# Mutating an antibody Fv against Helicobacter LolA

The target is LolA from Helicobacter, a carrier protein that ferries lipoproteins to the outer membrane.

Target sequence: MKKLCMILLLFSAFSFGQNQQEVWRNVKSIEADFTQEIKGEKGAIPVVYKGKLYAADNKVKWLYVAPLAKEVYLEKTQAYIYEPELKQVTIGNLKENVDFIQILKRVQKIGKDSYKTQIGDIAYYVIIKDSKPYELKYTDSIDNVITIRFESVKMNAKIDGSVFIFQPPDDVEYIDAS

Starting Fv: VH: EVQLQQSGPVLVKPGASVKISCKASGYTFTRKAMHWVRQSNGKSLEWIGRIIPLVGLTSYKHNFKDKASLTVDKSSSTAYMELHSLTSEDSAVYYCARGALDYWGQGTTLTVSS VL: QAVVTQESALTTSPGETVTLTCRSSTGAVTTSNYVNWVQEKPDHLFTGLIAGTSRRLPGVPARFSGSLIGDKAALTITGAQTEDEAIYFCALQYGLVLVFGGGTKLTVL

In silico complex, binder last:
């Protein structure tokens, strides 16, 4: 009984000080520029993409603009990947609802600016700088190391809902990723 | 080689519902969207809607949203359009067309007469 | 509601170059409208010609080309042939919907 009371008091005091510094956990929307590096097998040339991230209302869009155009739409467990140069849409069903805002809500501090969470079989590592997401890193199910760095982060700005609407041209092929 | 074979002509009374079929062959059915389009006598083409057979996702022109219902049967490579609450204004030739509007069915004539 | 407008009729001669146009009521036609061109020959024979503004579909003769000219989409037939006498429709994509033009009757004399 005495040890339980001491633990509760220490935890409460610690939690109050920490929570005020983590306002980014309550973010409703995120818009950012990103740079994504994908490192595969030893000796392979890493792939680097640049684009824009939009997240709001349990929807995520990764708009890749360079070197090749790609659009990734995520809502709940549904994923659509549009690759215009291939005239192809890949459709998959994720085991977990893995949207960027949910990652931010779930992470636990592991260092000064470093946070971690586990979702399914994948561990997500986040670096926060200036109360904003700076880096997201994880290893995917086929052993690619993914590093995403964010710039020009805008939190809680209104995002037009049309951004999240999946609208490929009618001349695409549809591929099942399942 | 690609063929879209539609069901035959239909004559019905106002208020009826009908279901038109479009059987696809010569390609992998789930890889392409399917459109439905109608042509009235002396009129241009009207786009009705589209279905993505792989997932059953539909999109409709606003004025057809309550008129048409698009479905597929992936096992038979067949797209369907059901038309509801028919009036004489719905008399037309109805077509299925593959994704890029590249291949079209032969058309299904629908006559709604009182 | 978008309206897509085409010339109602055009007349050309074998060997001539003819250009059909497709205008949007909402403004300039862009590559985001993914313009399609479709040919209707007698007995309601529909065939796709162009997808995605300028991509010639497989089996379509090289004399057919699609482009944007000014604020309009264009189908150009370079060296028209008598078999090109048909009705030509454009279709524009607006988000999740398509809108057809009224069709151009091309006569080749």
């Amino acid at each position: 009984m005495k040890k339980l009371c001491m633990i509760l008091l220490l935890f409460s005091a610690f939690s109050f000080g920490q929570n005020q510094q983590e306002v980014w956990r309550n973010v409703k929307s995120i818009e950012a520029d990103f740079t994504q590096e994908i490192k595969g097998e030893k000796g392979a040339i890493p792939v680097v993409y640049k684009g824009k991230l939009y997240a709001a209302d349990n929807k995520v869009k990764w708009l890749y603009v360079a070197p090749l155009a790609k659009e990734v739409y995520l809502e709940k467990t549904q994923a659509y990947i549009y690759e215009p140069e291939l005239k192809q849409v890949t459709i998959g069903n994720l085991k977990e609802n893995v949207d960027f805002i949910q990652i931010l809500k779930r992470v636990q501090k592991i260092g000064k600016d470093s946070y971690k969470t586990q979702i399914g079989d994948i561990a997500y590592y986040v670096i926060i700088k200036d109360s904003k997401p700076y880096e997201l890193k994880y290893t995917d199910s086929i052993d690619n190391v993914i590093t995403i760095r964010f710039e020009s982060v805008k939190m809680n700005a209104k995002i037009d809902g049309s951004v999240f609407i999946f609208q490929p041209p009618d001349d695409v092929e549809y591929i099942d990723a399942s | 080689e690609v063929q879209l074979q539609q069901s035959g002509p239909v004559l019905v009374k106002p208020g009826a519902s009908v279901k038109i079929s479009c059987k696809a062959s010569g390609y992998t059915f789930t890889r392409k969207a399917m459109h439905w389009v109608r042509q009235s006598n002396g009129k241009s083409l009207e786009w009705i809607g589209r279905i993505i057979p792989l997932v059953g996702l539909t999109s409709y022109k606003h004025n057809f949203k309550d008129k048409a219902s698009l479905t597929v049967d992936k096992s038979s490579s067949t797209a369907y359009m059901e038309l509801h609450s028919l009036t004489s204004e719905d008399s037309a030739v109805y077509y299925c067309a593959r994704g890029a509007l590249d291949y079209w069915g032969q058309g299904t004539t629908l006559t709604v007469s009182s | 509601q978008a309206v897509v407008t085409q010339e109602s009729a055009l007349t050309t001669s074998p060997g001539e170059t003819v250009t059909l146009t497709c205008r949007s009521s909402t403004g300039a036609v862009t590559t985001s409208n993914y313009v399609n061109w479709v040919q209707e020959k007698p007995d309601h024979l529909f065939t796709g010609l162009i997808a995605g503004t300028s991509r010639r579909l497989p089996g379509v003769p090289a004399r057919f080309s699609g482009s944007l000219i000014g604020d309009k989409a264009a189908l150009t037939i370079t060296g028209a042939q008598t078999e090109d006498e048909a009705i030509y429709f454009c279709a524009l994509q607006y988000g999740l919907v398509l809108v057809f033009g009224g069709g151009t009757k091309l006569t080749v004399l």

Numbering runs sequentially along each chain, without an antibody numbering scheme. The site centers on LolA's C-terminal stretch: a loop from Ile165 to Val172, containing the acidic pair Asp170 and Asp171, and a strand from Glu173 to Asp176. Tyr80, Lys87 and Ile91 sit on nearby strands.

All structures are computed, and each mutation's effect is inferred from those predictions rather than measured. Each variant is compared with the template, the best design so far, which begins as the starting Fv.

## Variant 1: heavy-chain Lys32→Gly

Heavy-chain Lys32, in CDR-H1, forms a salt bridge with LolA's Glu173. Replacing it with glycine is predicted to diminish binding sharply.

The variant has no reliable placement on the target. Glycine removes both the charge and the long side chain and makes the backbone more flexible, any of which could unsettle the loop. The template keeps lysine.

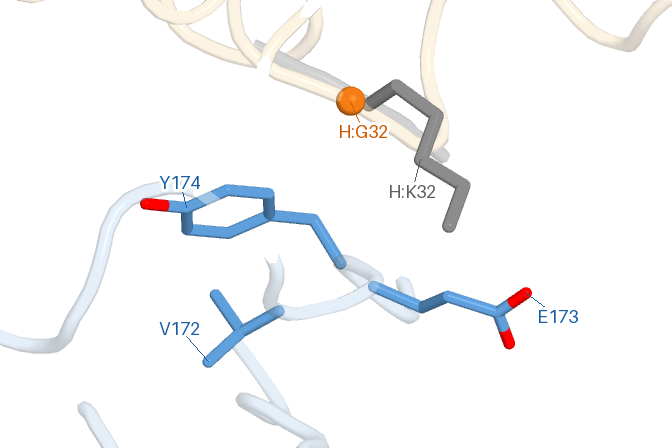
Heavy-chain Lys32→Gly near LolA's Val172, Glu173 and Tyr174, with the old side chain gray, the new one orange and target residues blue. These views use one predicted model apiece and draw its polar contacts as dashes; the discussion ignores those that don't recur across predictions.

## Variant 2: heavy-chain Ala33→Tyr/Ala100→Lys

Heavy-chain Ala33, in CDR-H1, only grazes LolA's Tyr174. Ala100, in CDR-H3, rests against the target's Asp171 and shares a backbone hydrogen bond with Asp170. The double mutant comes out far behind in the prediction.

No trustworthy complex emerges, and both mutations are dropped. Lysine might seem to suit the two aspartates, but either enlarged side chain could crowd the interface, and their effects cannot be separated.

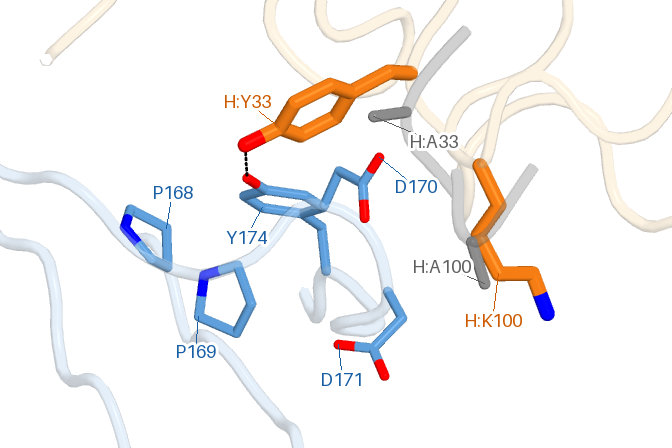
Heavy-chain Ala33→Tyr/Ala100→Lys with LolA's Pro168 through Asp171 and Tyr174.

## Variant 3: heavy-chain Gly99→Ala/light-chain Gly52→Val

Heavy-chain Gly99, in CDR-H3, makes faint contact with LolA's Asp170, as does light-chain Gly52, in CDR-L2, with Asp171. The predicted effect of replacing both is positive, and this variant becomes the template.

Ala99 now packs against Asp170, joined by heavy-chain Ala100, while Val52 meets Asp171. Small nonpolar groups plausibly fill gaps around the acidic loop, though neither mutation can be credited alone. The gain comes despite the loss of two heavy-chain salt bridges, Lys32 to Glu173 and Arg50 to Asp170, along with Arg50's packing. The failure of Gly32 therefore probably involves more than a missing ion pair.

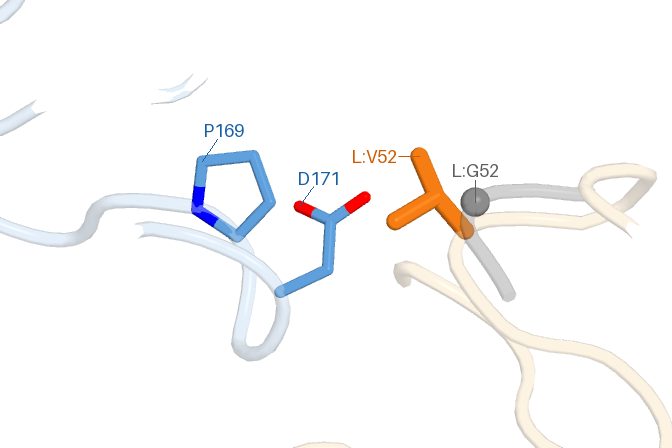
Light-chain Gly52→Val beside LolA's Pro169 and Asp171.

## Variant 4: heavy-chain Leu54→Met/light-chain Gly95→Thr

Heavy-chain Leu54, in CDR-H2, lies against LolA's Tyr174, Ile175 and Asp176. Light-chain Gly95, in CDR-L3, makes a backbone hydrogen bond to the target's Gln167. Together, the mutations leave predicted binding about the same.

Met54 keeps leucine's partners and also reaches Ile91, as suits a flexible hydrophobic chain. Thr95 trades the hydrogen bond for contact with Ile165. The changes may each be neutral or may cancel, and neither is kept.

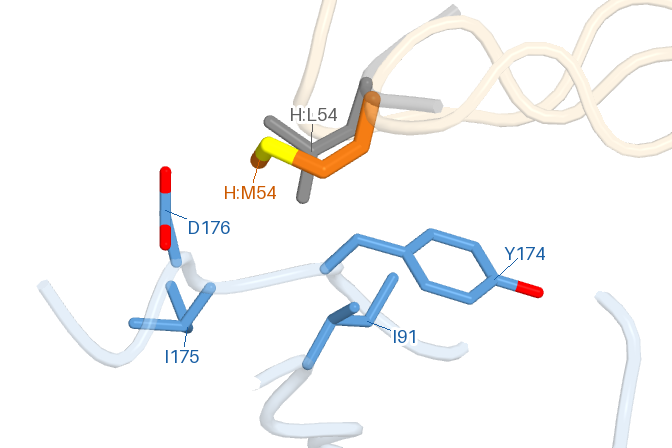
Heavy-chain Leu54→Met among LolA's Ile91, Tyr174, Ile175 and Asp176.

## Variant 5: heavy-chain Ala100→Tyr/light-chain Val52→Gly

Heavy-chain Ala100 sits against both aspartates of the LolA loop, and light-chain Val52 against Asp171. This variant is inferior by the score, so the template stands.

Tyr100 touches Asp171 and makes a backbone hydrogen bond to Asp170, while Gly52 has no consistent partner. Heavy-chain Ala99 loses its packing on Asp170, although the Lys32 salt bridge returns. The ring may disturb the close fit, the missing valine may leave a gap, or both.

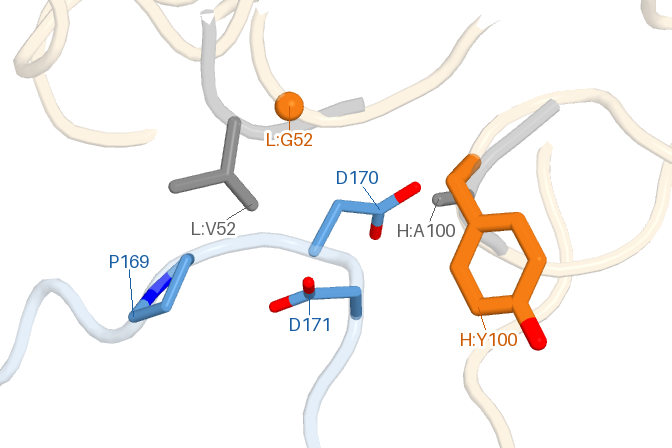
Heavy-chain Ala100→Tyr/light-chain Val52→Gly around LolA's Pro169, Asp170 and Asp171.

## Variant 6: heavy-chain Ile52→Met

Heavy-chain Ile52, in CDR-H2, leans on LolA's Tyr174. Methionine here is predicted to diminish binding, and isoleucine stays.

Met52 touches the same tyrosine, so the contacts do not explain the loss. Perhaps the compact, branched isoleucine supports the ring more firmly.

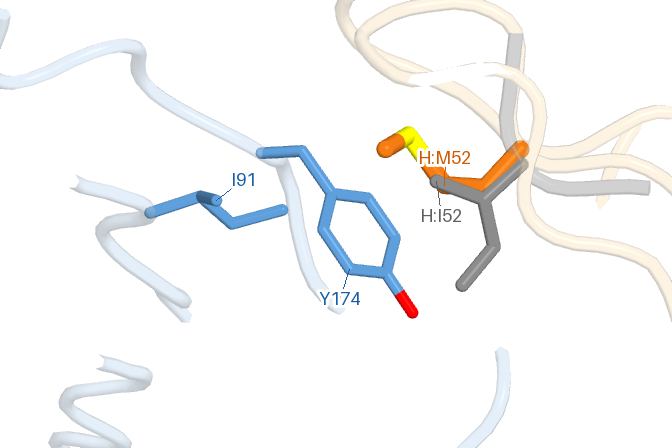
Heavy-chain Ile52→Met near LolA's Ile91 and Tyr174.

## Variant 7: heavy-chain Arg50→Tyr/Ile52→Trp

In the template's CDR-H2, Arg50 only brushes LolA's Asp170, while Ile52 contacts Tyr174. The predicted effect of two aromatic replacements is strongly negative.

The complex cannot be modelled with confidence. Tryptophan may be too large for a position where even methionine falls short, and tyrosine removes a positive charge near an acidic surface. Either could be responsible, and both are discarded.

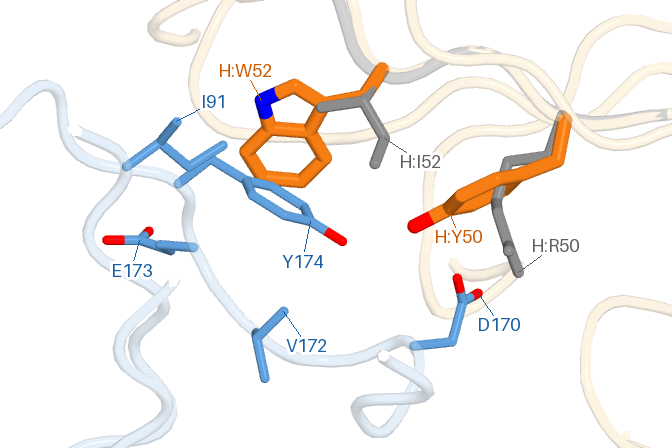
Heavy-chain Arg50→Tyr/Ile52→Trp laid onto the template's pose, with LolA's Ile91, Asp170, Val172, Glu173 and Tyr174.

## Variant 8: heavy-chain Ala99→Gly/Ala100→Pro

Both CDR-H3 alanines contact LolA's Asp170, and Ala100 also contacts Asp171. The variant comes out level in the prediction.

Gly99 keeps little contact with Asp170, but Pro100 covers both aspartates, and heavy-chain Lys32 regains its salt bridge with Glu173. Compact proline appears to fit here, and Ala99 is dispensable in its company. The template retains both alanines.

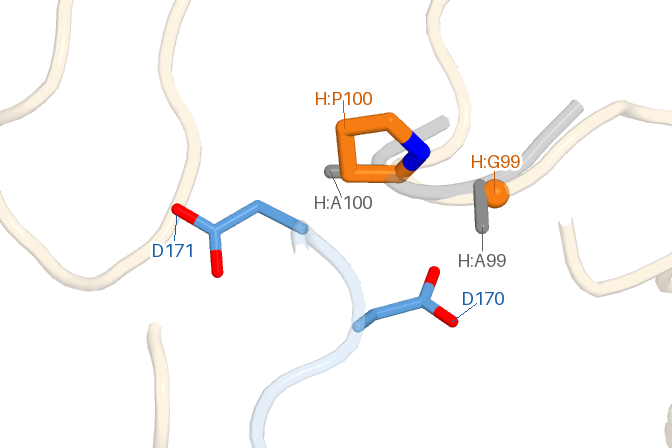
Heavy-chain Ala99→Gly/Ala100→Pro beside LolA's Asp170 and Asp171.

## Variant 9: heavy-chain Leu101→His

Heavy-chain Leu101, in CDR-H3, has only marginal contact with LolA's Asp170. Histidine has no clear predicted effect and is not adopted.

His101 stays equally peripheral, which probably explains the tolerance. Its neighbor Ala100 exchanges packing on Asp170 for a backbone hydrogen bond to it.

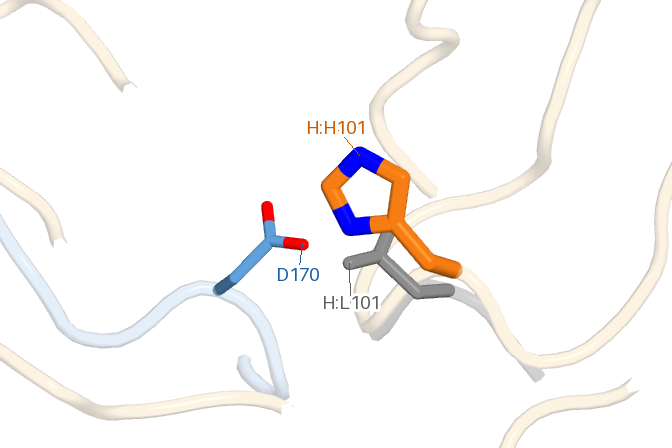
Heavy-chain Leu101→His near LolA's Asp170.

## Variant 10: light-chain Tyr34→Ser

Light-chain Tyr34, in CDR-L1, rests on LolA's Pro168 and Pro169. With serine, predicted binding is essentially unchanged.

Ser34 only skims Pro169 and Asp170. Aromatic rings often pair well with prolines, but this pairing seems to contribute little. With nothing gained, the template keeps tyrosine.

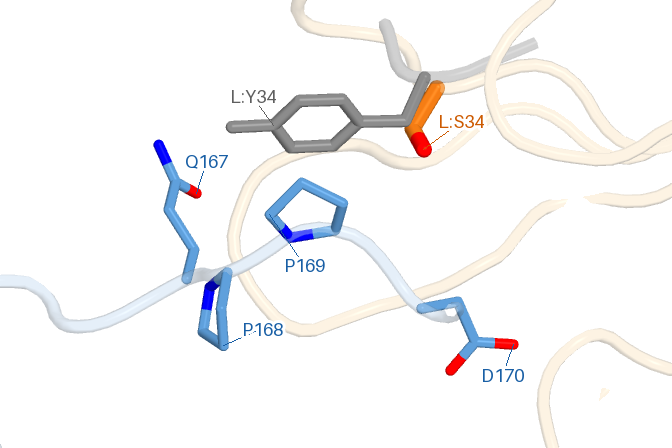
Light-chain Tyr34→Ser alongside LolA's Gln167 through Asp170.

## Variant 11: light-chain Val52→Ala

Light-chain Val52 packs against LolA's Asp171. The alanine variant is on a par with the template by the score, and valine stays.

Ala52 hardly reaches Asp171, and light-chain Leu96 loses contact with Ile165. Valine's full bulk thus appears unnecessary, which cautions against attributing the gain in variant 3 to its packing.

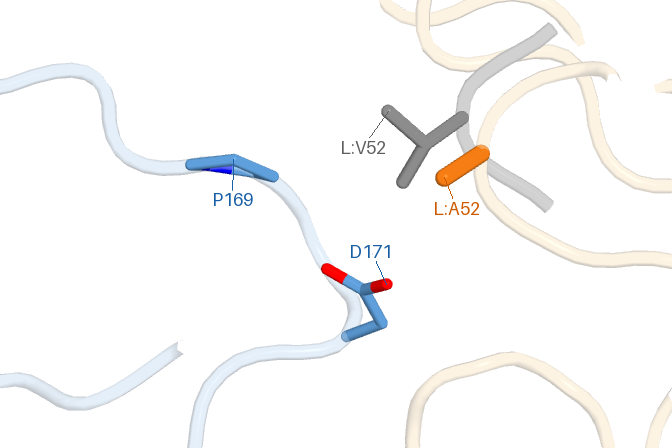
Light-chain Val52→Ala beside LolA's Pro169 and Asp171.

## Variant 12: heavy-chain Arg31→Lys

Heavy-chain Arg31, in CDR-H1, forms a salt bridge with LolA's Glu173 and a backbone-to-backbone hydrogen bond with Tyr174. The predicted effect of lysine is neutral.

Lys31 loses the salt bridge but preserves the hydrogen bond and the positive charge. That particular ion pair therefore seems expendable. Arginine remains in the template.

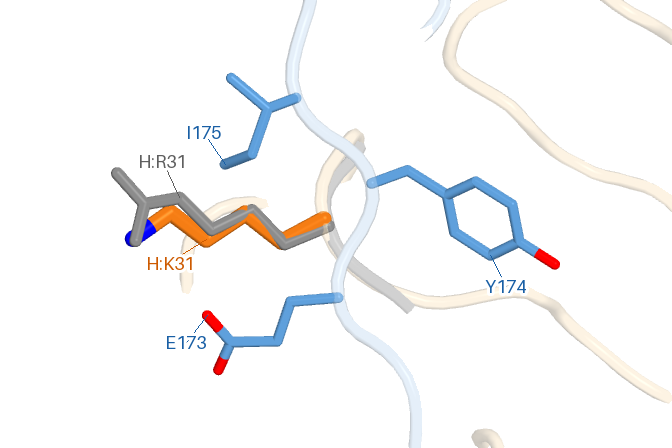
Heavy-chain Arg31→Lys along LolA's Glu173, Tyr174 and Ile175.

## Variant 13: light-chain Gln93→Arg

In the template, light-chain Gln93 of CDR-L3 makes only glancing contact with LolA's Gln167 and Pro168. Arginine is predicted to boost binding, and the mutation is carried forward.

Arg93 hydrogen-bonds to the backbone of both residues. Its greater reach and multiple donors probably suit the carbonyl oxygens of this proline-rich loop. The positive charge may also help near the aspartates, although no salt bridge appears.

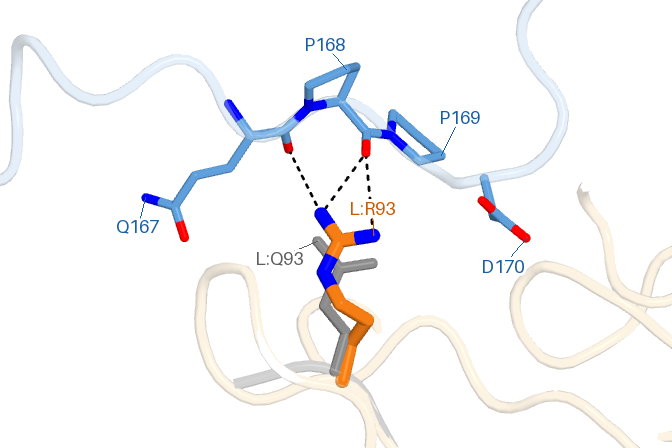
Light-chain Gln93→Arg next to LolA's Gln167 through Asp170.

## Variant 14: heavy-chain Leu54→Phe

Heavy-chain Leu54 now nestles among LolA's Ile91, Tyr174, Ile175 and Asp176. The phenylalanine variant comes out behind in the prediction, so leucine is retained.

Phe54 keeps Ile91 and Asp176 but loses Tyr174 and Ile175. A rigid, flat ring probably cannot follow this surface as leucine and methionine do.

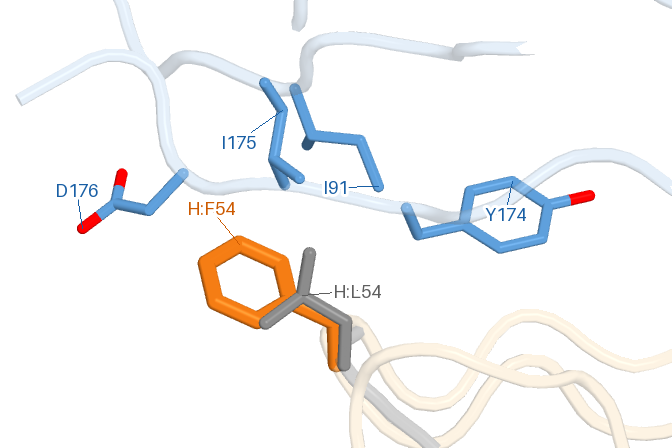
Heavy-chain Leu54→Phe among LolA's Ile91, Tyr174, Ile175 and Asp176.

## The resulting design

The best design is variant 13, carrying heavy-chain Gly99→Ala and light-chain Gly52→Val/Gln93→Arg. It comes out far ahead of the starting Fv in the prediction, with a confidently modelled interface.

Final Fv: VH: EVQLQQSGPVLVKPGASVKISCKASGYTFTRKAMHWVRQSNGKSLEWIGRIIPLVGLTSYKHNFKDKASLTVDKSSSTAYMELHSLTSEDSAVYYCARAALDYWGQGTTLTVSS VL: QAVVTQESALTTSPGETVTLTCRSSTGAVTTSNYVNWVQEKPDHLFTGLIAVTSRRLPGVPARFSGSLIGDKAALTITGAQTEDEAIYFCALRYGLVLVFGGGTKLTVL

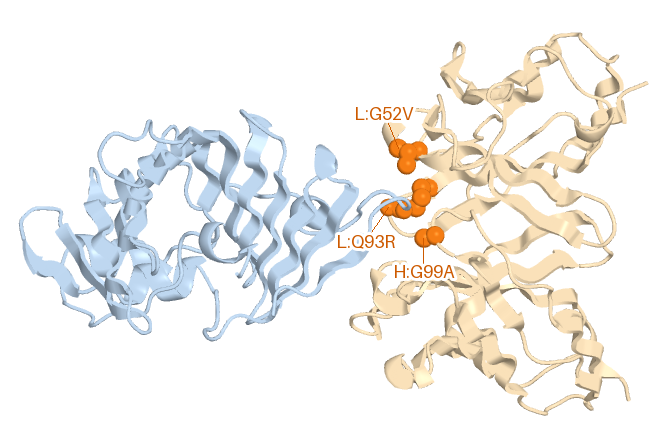
The final complex, with LolA pale blue, the Fv pale orange and side chains that differ from the start as orange spheres.

## What LolA wants from a binder

Around LolA's Asp170 and Asp171, the predictions favor compact side chains: alanines at heavy-chain 99 and 100, and valine or alanine at light-chain 52. Heavy-chain His35 hydrogen-bonds to Asp170 and light-chain Arg55 forms a salt bridge with Asp171, though neither is tested by mutation. For the backbone of Gln167 and Pro168, they favor a long hydrogen-bond donor, arginine, at light-chain 93, the only mutation that brings a predicted gain on its own.

Along the target's strand, they favor aliphatic packing, with heavy-chain Ile52 on Tyr174 and Leu54 spanning Ile91 and Tyr174 through Asp176. Heavy-chain 31 supplies a backbone hydrogen bond with either arginine or lysine, and Lys32 is worth keeping beside Glu173. Individual salt bridges appear less important than overall fit.

The predictions argue against glycine at heavy-chain 32, methionine at heavy-chain 52 and phenylalanine at heavy-chain 54. Aromatics at heavy-chain 33, 50, 52 and 100, and lysine at 100, also look risky, although that evidence comes only from paired mutations.